# Reading a minibinder's interface with an S24/S26 peptidase domain

The starting design is a 64-residue minibinder that lays its first helix on a hydrophobic surface of the target and pairs its strand with one of the target's. That target is a peptidase S24/S26A/S26B/S26C domain-containing protein from the Rhizobium/Agrobacterium group.

Target sequence: MSNFLASAIPAETIMSDRLRIRMVDGDGMAPDLCGLRDYVMILPVDRYHCDGVYLVDRGFGGTLYRADRSDRRETPIRMRLDNPCYHRGADHGYSYFTLEKFNEMVLGFVVANIKVTNEPMLREAMGA

Starting binder: MSEIAKILQKLFKEAMKEASKKSSDDDFFDEDVKKILKLLEEYFEENGLSGIIEIELNENFKIS

In silico complex, binder last:
């Protein structure tokens, strides 16, 4: 099997196998994304693509962070939690990274937020 | 927590199979992902799930 698995698989299979739905955990992305209530649809990625919310593993498992470009040439990527309670301190909650370091840590990009407004009806509709 | 996530994943996978024939390439394209997500919204609406599941697309998503 080659290291280019994605290019050998039909598009519909690649898309269905690559997008993942994950429940939000913790309060880091509150209030927009509430832990144990809201879900996100994640596309696995291995690099920075655009500003947005990424699933990032800093050594203790994947956590959601909002990332954008910084004005620091040597550390052009900055990221932080959305929840304002974490925006204290001199850097207002931001951590700064080289592109290389960010790309080592990134696991995925949030392409959509998912709200389930009636769990019993969803379970019934899907036969669960 | 994973029960609802598993239900959503299964539903998404089934919907993607019905929609994804319109994407014929092996490549990821920013527009292809957005197009497929919009088709998923339409699929959910057509199947009576719009009042049960809400999808908020990230309009800033792009792959370059």
């Amino acid at each position: 099997m080659s290291n280019f698995l994605a290019s050998a698989i039909p598009a519909e299979t690649i898309m269905s196998d690559r997008l993942r739905i994950r429940m939000v955990d913790g309060d880091g992305m509150a209030p927009d994304l509430c832990g144990l209530r809201d879900y996100v649809m994640i596309l696995p990625v291995d690099r920075y693509h655009c500003d947005g919310v990424y699933l990032v593993d800093r050594g203790f498992g994947g956590t959601l962070y909002r990332a954008d470009r910084s004005d620091r040439r040597e550390t052009p990527i900055r990221m932080r939690l959305d929840n304002p309670c974490y925006h204290r301190g001199a850097d207002h909650g931001y951590s700064y990274f080289t592109l290389e370091k960010f790309n080592e840590m990134v696991l995925g990009f949030v392409v959509a937020n998912i709200k389930v407004t009636n769990e019993p009806m969803l379970r019934e509709a899907m036969g669960a | 927590m994973s029960e609802i996530a598993k239900i959503l994943q299964k539903l998404f996978k089934e919907a993607m199979k019905e929609a994804s024939k319109k994407s014929s390439d092996d490549d990821f394209f920013d527009e292809d992902v957005k197009k497929i997500l919009k088709l998923l919204e339409e699929y959910f609406e057509e199947n009576g799930l719009s009042g049960i599941i809400e999808i908020e697309l990230n309009e800033n998503f792009k792959i370059s």

The complexes are models, and every binding outcome is predicted from them rather than measured. Each step alters the best design so far, and only a predicted gain is carried forward.

## The strand and the closing loop

What happens with I to E at position 52, E to S at 54 and E to N at 56 of the binder? Predicted binding is weaker. The original residues pair backbones with the target's T117, K115 and N113, and I52 leans on its M121 and L122. The variant cannot be placed reliably, but a charge may suit that greasy patch poorly.

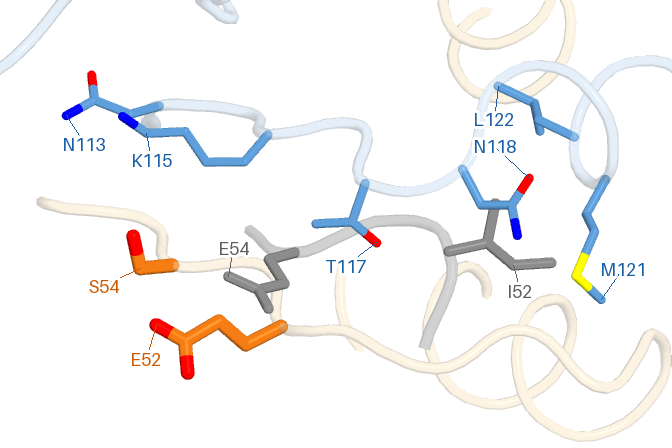
I to E at 52 and E to S at 54, laid onto the earlier pose near target K115, T117 and L122, with old side chains gray, new ones orange and target residues blue. Each close-up shows one of several predicted models, with close polar atoms joined by dashes; the text follows the consensus of the predictions, so the two can differ.

How about K to R at position 13, N to S at 58 and F to N at 61? This is predicted to be damaging. K13 has no steady partner, N58 hydrogen-bonds to the target's V110 and V111, and F61 covers its L43, F109 and V111. Again the placement is uncertain, though losing that ring is a plausible cost.

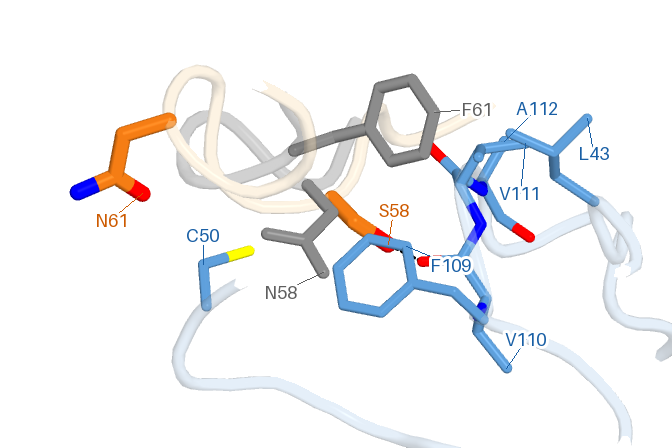
N to S at 58 and F to N at 61, with target L43, F109, V110 and V111.

## The first helix, strand and loops

Do M to I at position 16 and E to Q at 54 matter? Both together are predicted to be tolerated. In the helix, I16 settles against the target's M15 and S16. Q54 loses touch with target T117 but keeps the backbone bond to K115, which needs no particular side chain.

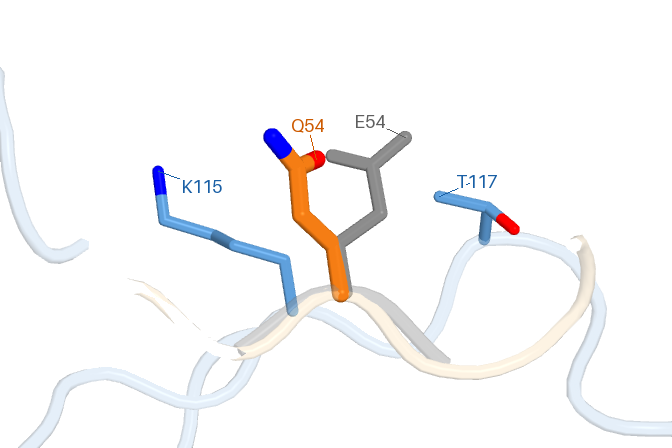
E to Q at 54, with target K115 and T117.

What follows from F to T at position 12 and L to I at 39? Computed binding goes up, and both replacements stay. F12 reaches the target's L19, I21 and M41, while T12 keeps only L19, and position 39 makes no steady contact either way. Elsewhere, binder Q9, L49 and I63 gain target I21, L122 and L43 respectively, so a smaller side chain may let the binder seat better.

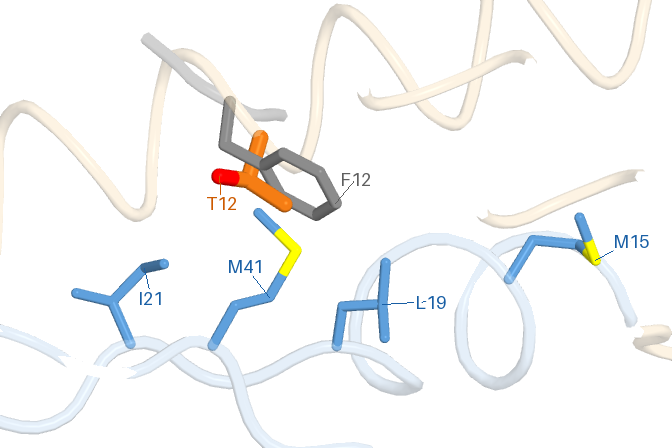
F to T at 12, with target L19, I21 and M41.

And K to V at position 62 with I to M at 63, in the closing loop? Predicted binding hardly moves. V62 largely withdraws from the target's C50, but M63, still hydrophobic, holds its L43 and H49 as isoleucine does.

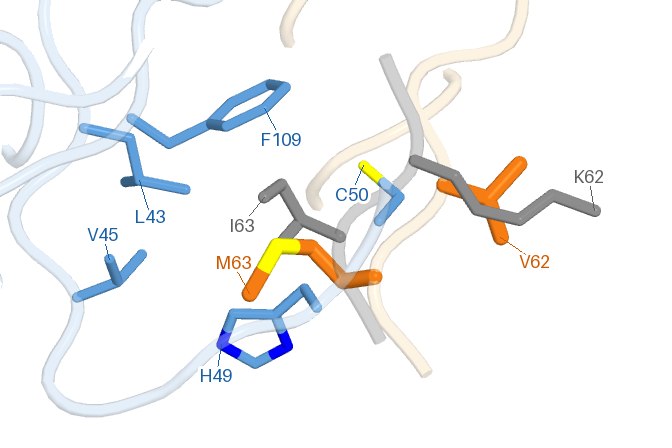
I to M at 63 and K to V at 62, with target L43, H49 and C50.

What of I to Y at position 52, E to K at 54 and N to D at 58? The modelled interaction gets stronger, and all three are kept. Y52 still covers the target's M121 and L122 and adds a backbone bond to N118, while binder I53 gains target I114 and V116. K54 preserves the strand pairing. These gains seem to outweigh D58 releasing target V110 and V111, and binder E3 losing its salt bridge to target R123.

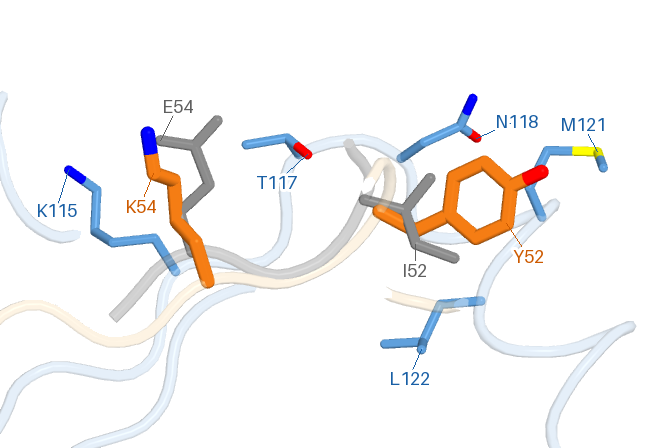
I to Y at 52 and E to K at 54, with target K115, N118, M121 and L122.

Where do M to A at position 16 and L to I at 49 lead? They bring a large predicted loss. M16 now lies along the target's loop from M15 to L19, whereas L49 only grazes the target's last helix. No dependable model emerges, but alanine is probably too short to cover that loop.

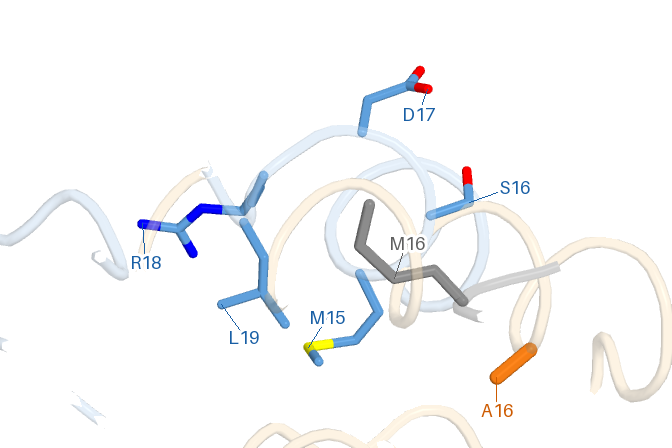
M to A at 16, laid onto the earlier pose beside target M15 to L19.

What do Y to W at position 52, L to I at 57 and I to P at 63 do? Computed binding goes down. W52 keeps the tyrosine's contacts and adds the target's A125, and position 57 stays peripheral. Proline is the likelier culprit, since it gives up target L43 and F109 and only brushes H49.

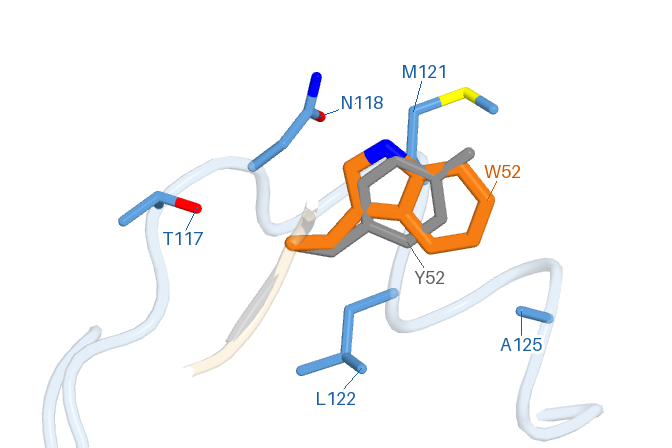
Y to W at 52, with target M121, L122 and A125.

How does the binder take I to L at position 53, F to L at 61 and K to M at 62? Predicted binding is weaker. L53 loses the target's I114, L61 loses F109 and M62 has no steady partner. Binder I63 also slips off target L43 and F109, suggesting that the ring at 61 supports its neighbor.

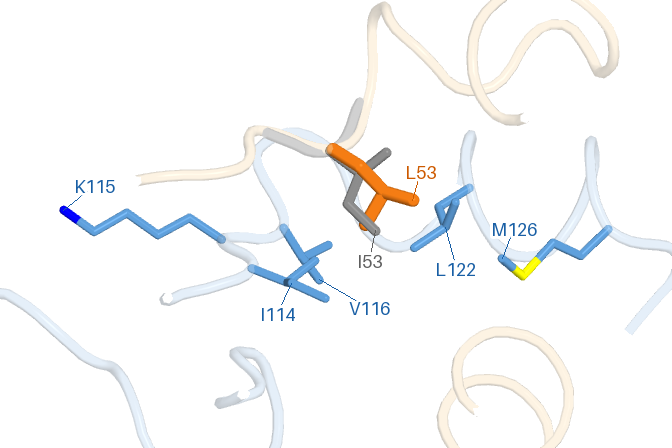
I to L at 53, with target I114, V116 and L122.

## The amino terminus and first helix

Does anything come of M to Q at position 1 and S to R at 2? Computed binding stays about level. R2 drops the serine's hydrogen bond to the target's Y39, while Q1 bonds to Y39 through its backbone and touches M23, perhaps an even trade.

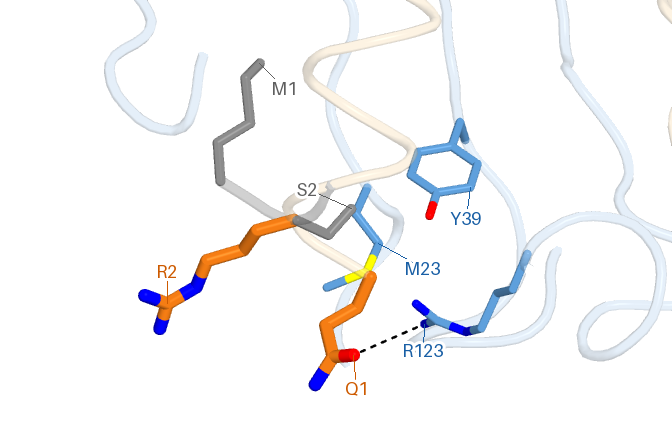
M to Q at 1 and S to R at 2, with the old binder laid onto the new pose near target M23 and Y39.

What about L to M at position 8 with K to E at 17? The modelled interaction gets much weaker. M8 keeps the target's I21 but trades Y39 for I114, and E17 loses a faint contact with target S16. The binder shifts, and its S2 and A5 also leave Y39. Leucine's branched shape may help keep this helix seated.

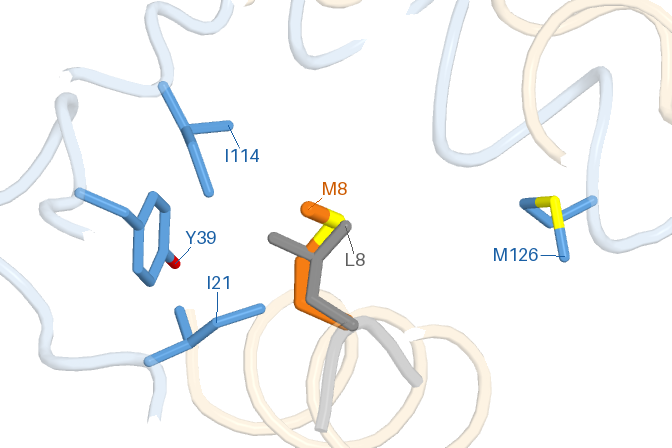
L to M at 8, with target I21, Y39 and I114.

How do Q to F at position 9 and E to D at 56 fare? The result is a predicted loss. Q9 hydrogen-bonds to the backbone of the target's L19 and I21, which phenylalanine cannot do, and the ring lies on I14 and S16 instead. The shorter D56 keeps its strand pairing but loses the salt bridge to target K115. Either could contribute.

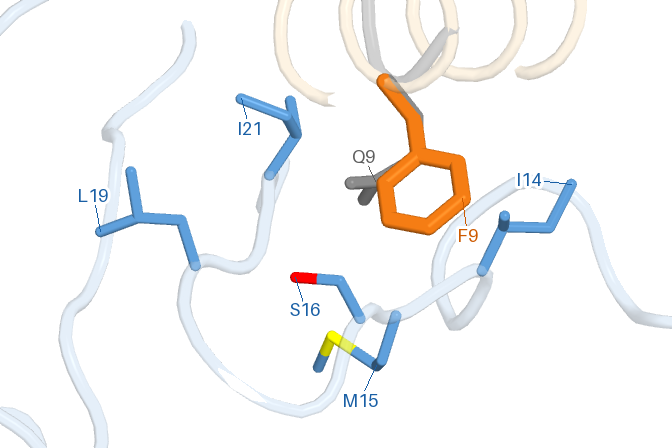
Q to F at 9, with the old binder laid onto the new pose near target I14, S16, L19 and I21.

## The hydrophobic patches and the strand edge

What happens with L to H at position 8 and I to E at 63? This is predicted to be severely damaging. L8 rests on the target's I21 and Y39, and I63 on its L43, H49 and F109. Neither replacement finds a steady partner, and the binder sits differently, as expected if polar groups fit these patches badly.

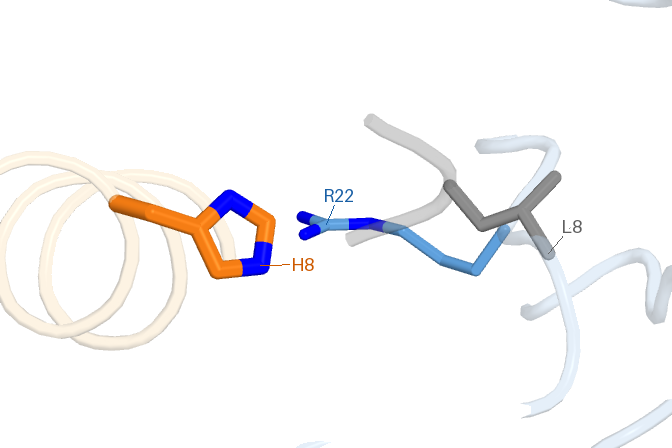
L to H at 8, with the old binder laid onto the new pose and target R22 drawn.

And A to V at position 5, Q to K at 9 and I to L at 53? Computed binding falls sharply. V5 still meets the target's Y39, K9 touches I21 without the glutamine's hydrogen bonds, and L53 again loses I114. These contacts alone do not account for so large a drop.

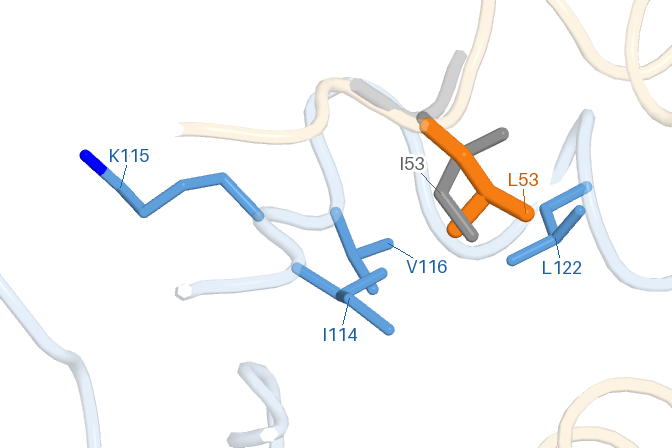
I to L at 53, with target I114, K115, V116 and L122.

What if I to L at position 53 comes with S to N at 64? The pair is predicted to be tolerated. Position 64 stays at the fringe, near the target's R47 and H49. Once more L53 loses target I114 and binder Y52 loses its backbone bond to N118, so the earlier drops with this leucine probably involve the accompanying replacements.

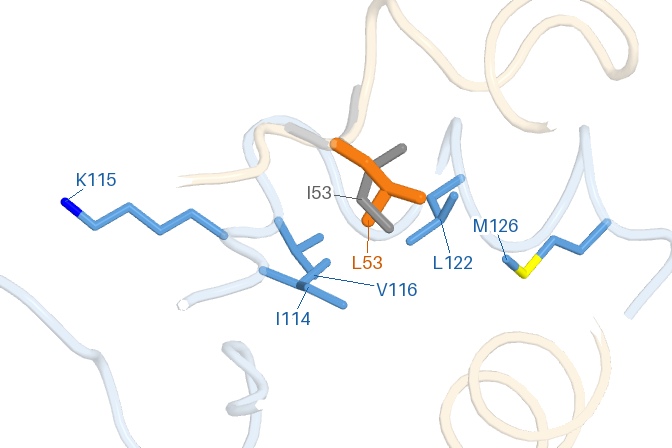
I to L at 53, with target I114, V116, L122 and M126.

What do we get from Q to T at position 9 and I to L at 63? Predicted binding is essentially unchanged. L63 keeps the target's L43, H49 and F109. T9 forfeits the glutamine's hydrogen bonds, so their loss alone seems not to explain the phenylalanine and lysine results, where size or charge may matter.

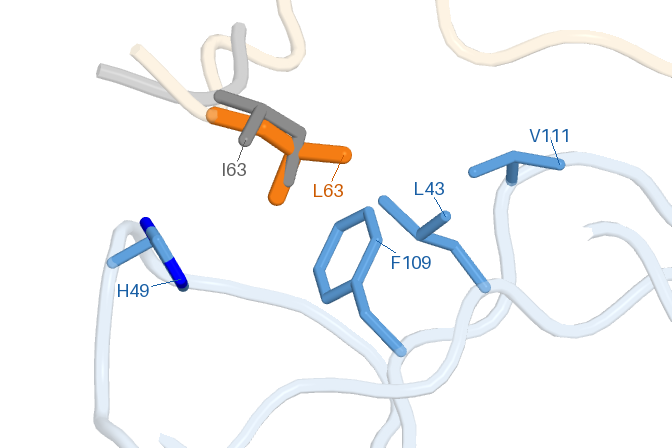
I to L at 63, with target L43, H49 and F109.

How about G to L at position 51, I to L at 55 and F to I at 61? The predicted loss is large. L51 keeps its backbone bond to the target's T117 and L55 gains I114, but I61 loses V111 and binder Y52 comes away from target N118. Replacing glycine may strain the loop, though no single cause is isolated.

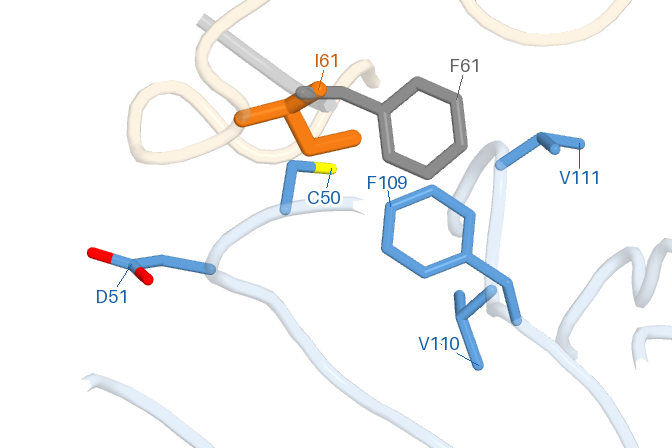
F to I at 61, with the old binder laid onto the new pose near target F109 and V111.

What comes of L to Y at position 49 and S to G at 50? They are predicted to be advantageous, and both are kept. Where leucine only skims the target's L122, A125 and M126, the broader tyrosine lies against them. G50, like serine, has no steady partner, but its flexibility may help the ring settle. Binder K54 also gains target T117.

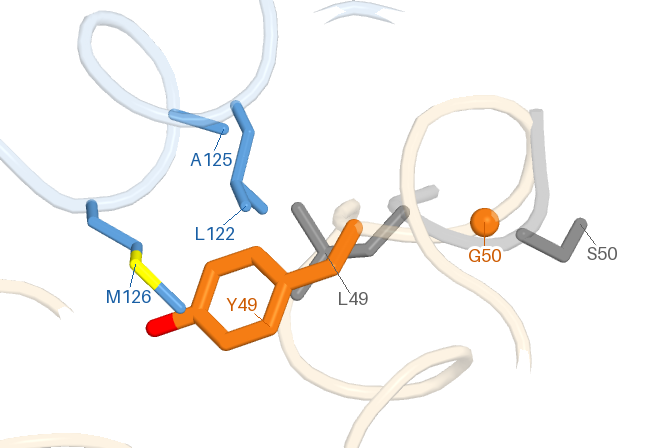
L to Y at 49 and S to G at 50, with target L122, A125 and M126.

## The whole interface

The best design overall carries T12, I39, Y49, G50, Y52, K54 and D58. Its predicted binding is far stronger than the starting design's, and its interface is modelled with confidence.

Final binder: MSEIAKILQKLTKEAMKEASKKSSDDDFFDEDVKKILKILEEYFEENGYGGYIKIELDENFKIS

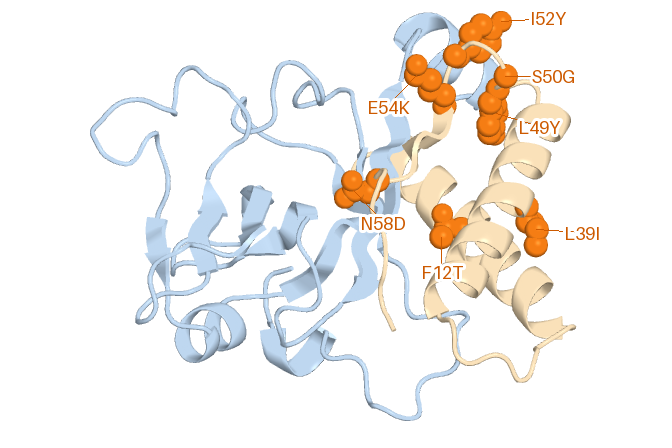
The final complex, with the target pale blue, the binder pale orange and side chains that differ from the start as orange spheres.

Because the replacements come in groups, each preference is an inference. The predictions favor a binder whose backbone at 52, 54 and 56 pairs with the target from N113 to N118, with glutamate at 56 reaching target K115. Tyrosines at 49 and 52 cover the target's helix from M121 to M126, beside isoleucine or leucine at 53.

In the first helix, they favor leucine at 8 against target I21 and Y39, glutamine or threonine at 9, a small residue such as threonine at 12, and a sizeable hydrophobic one at 16. The closing loop does best with phenylalanine at 61 and isoleucine, leucine or methionine at 63, over target L43, F109 and V111.

They weigh against charge at 52 or 63, proline at 63, methionine or histidine at 8, phenylalanine or lysine at 9, alanine at 16, shorter side chains at 56, and giving up the ring at 61.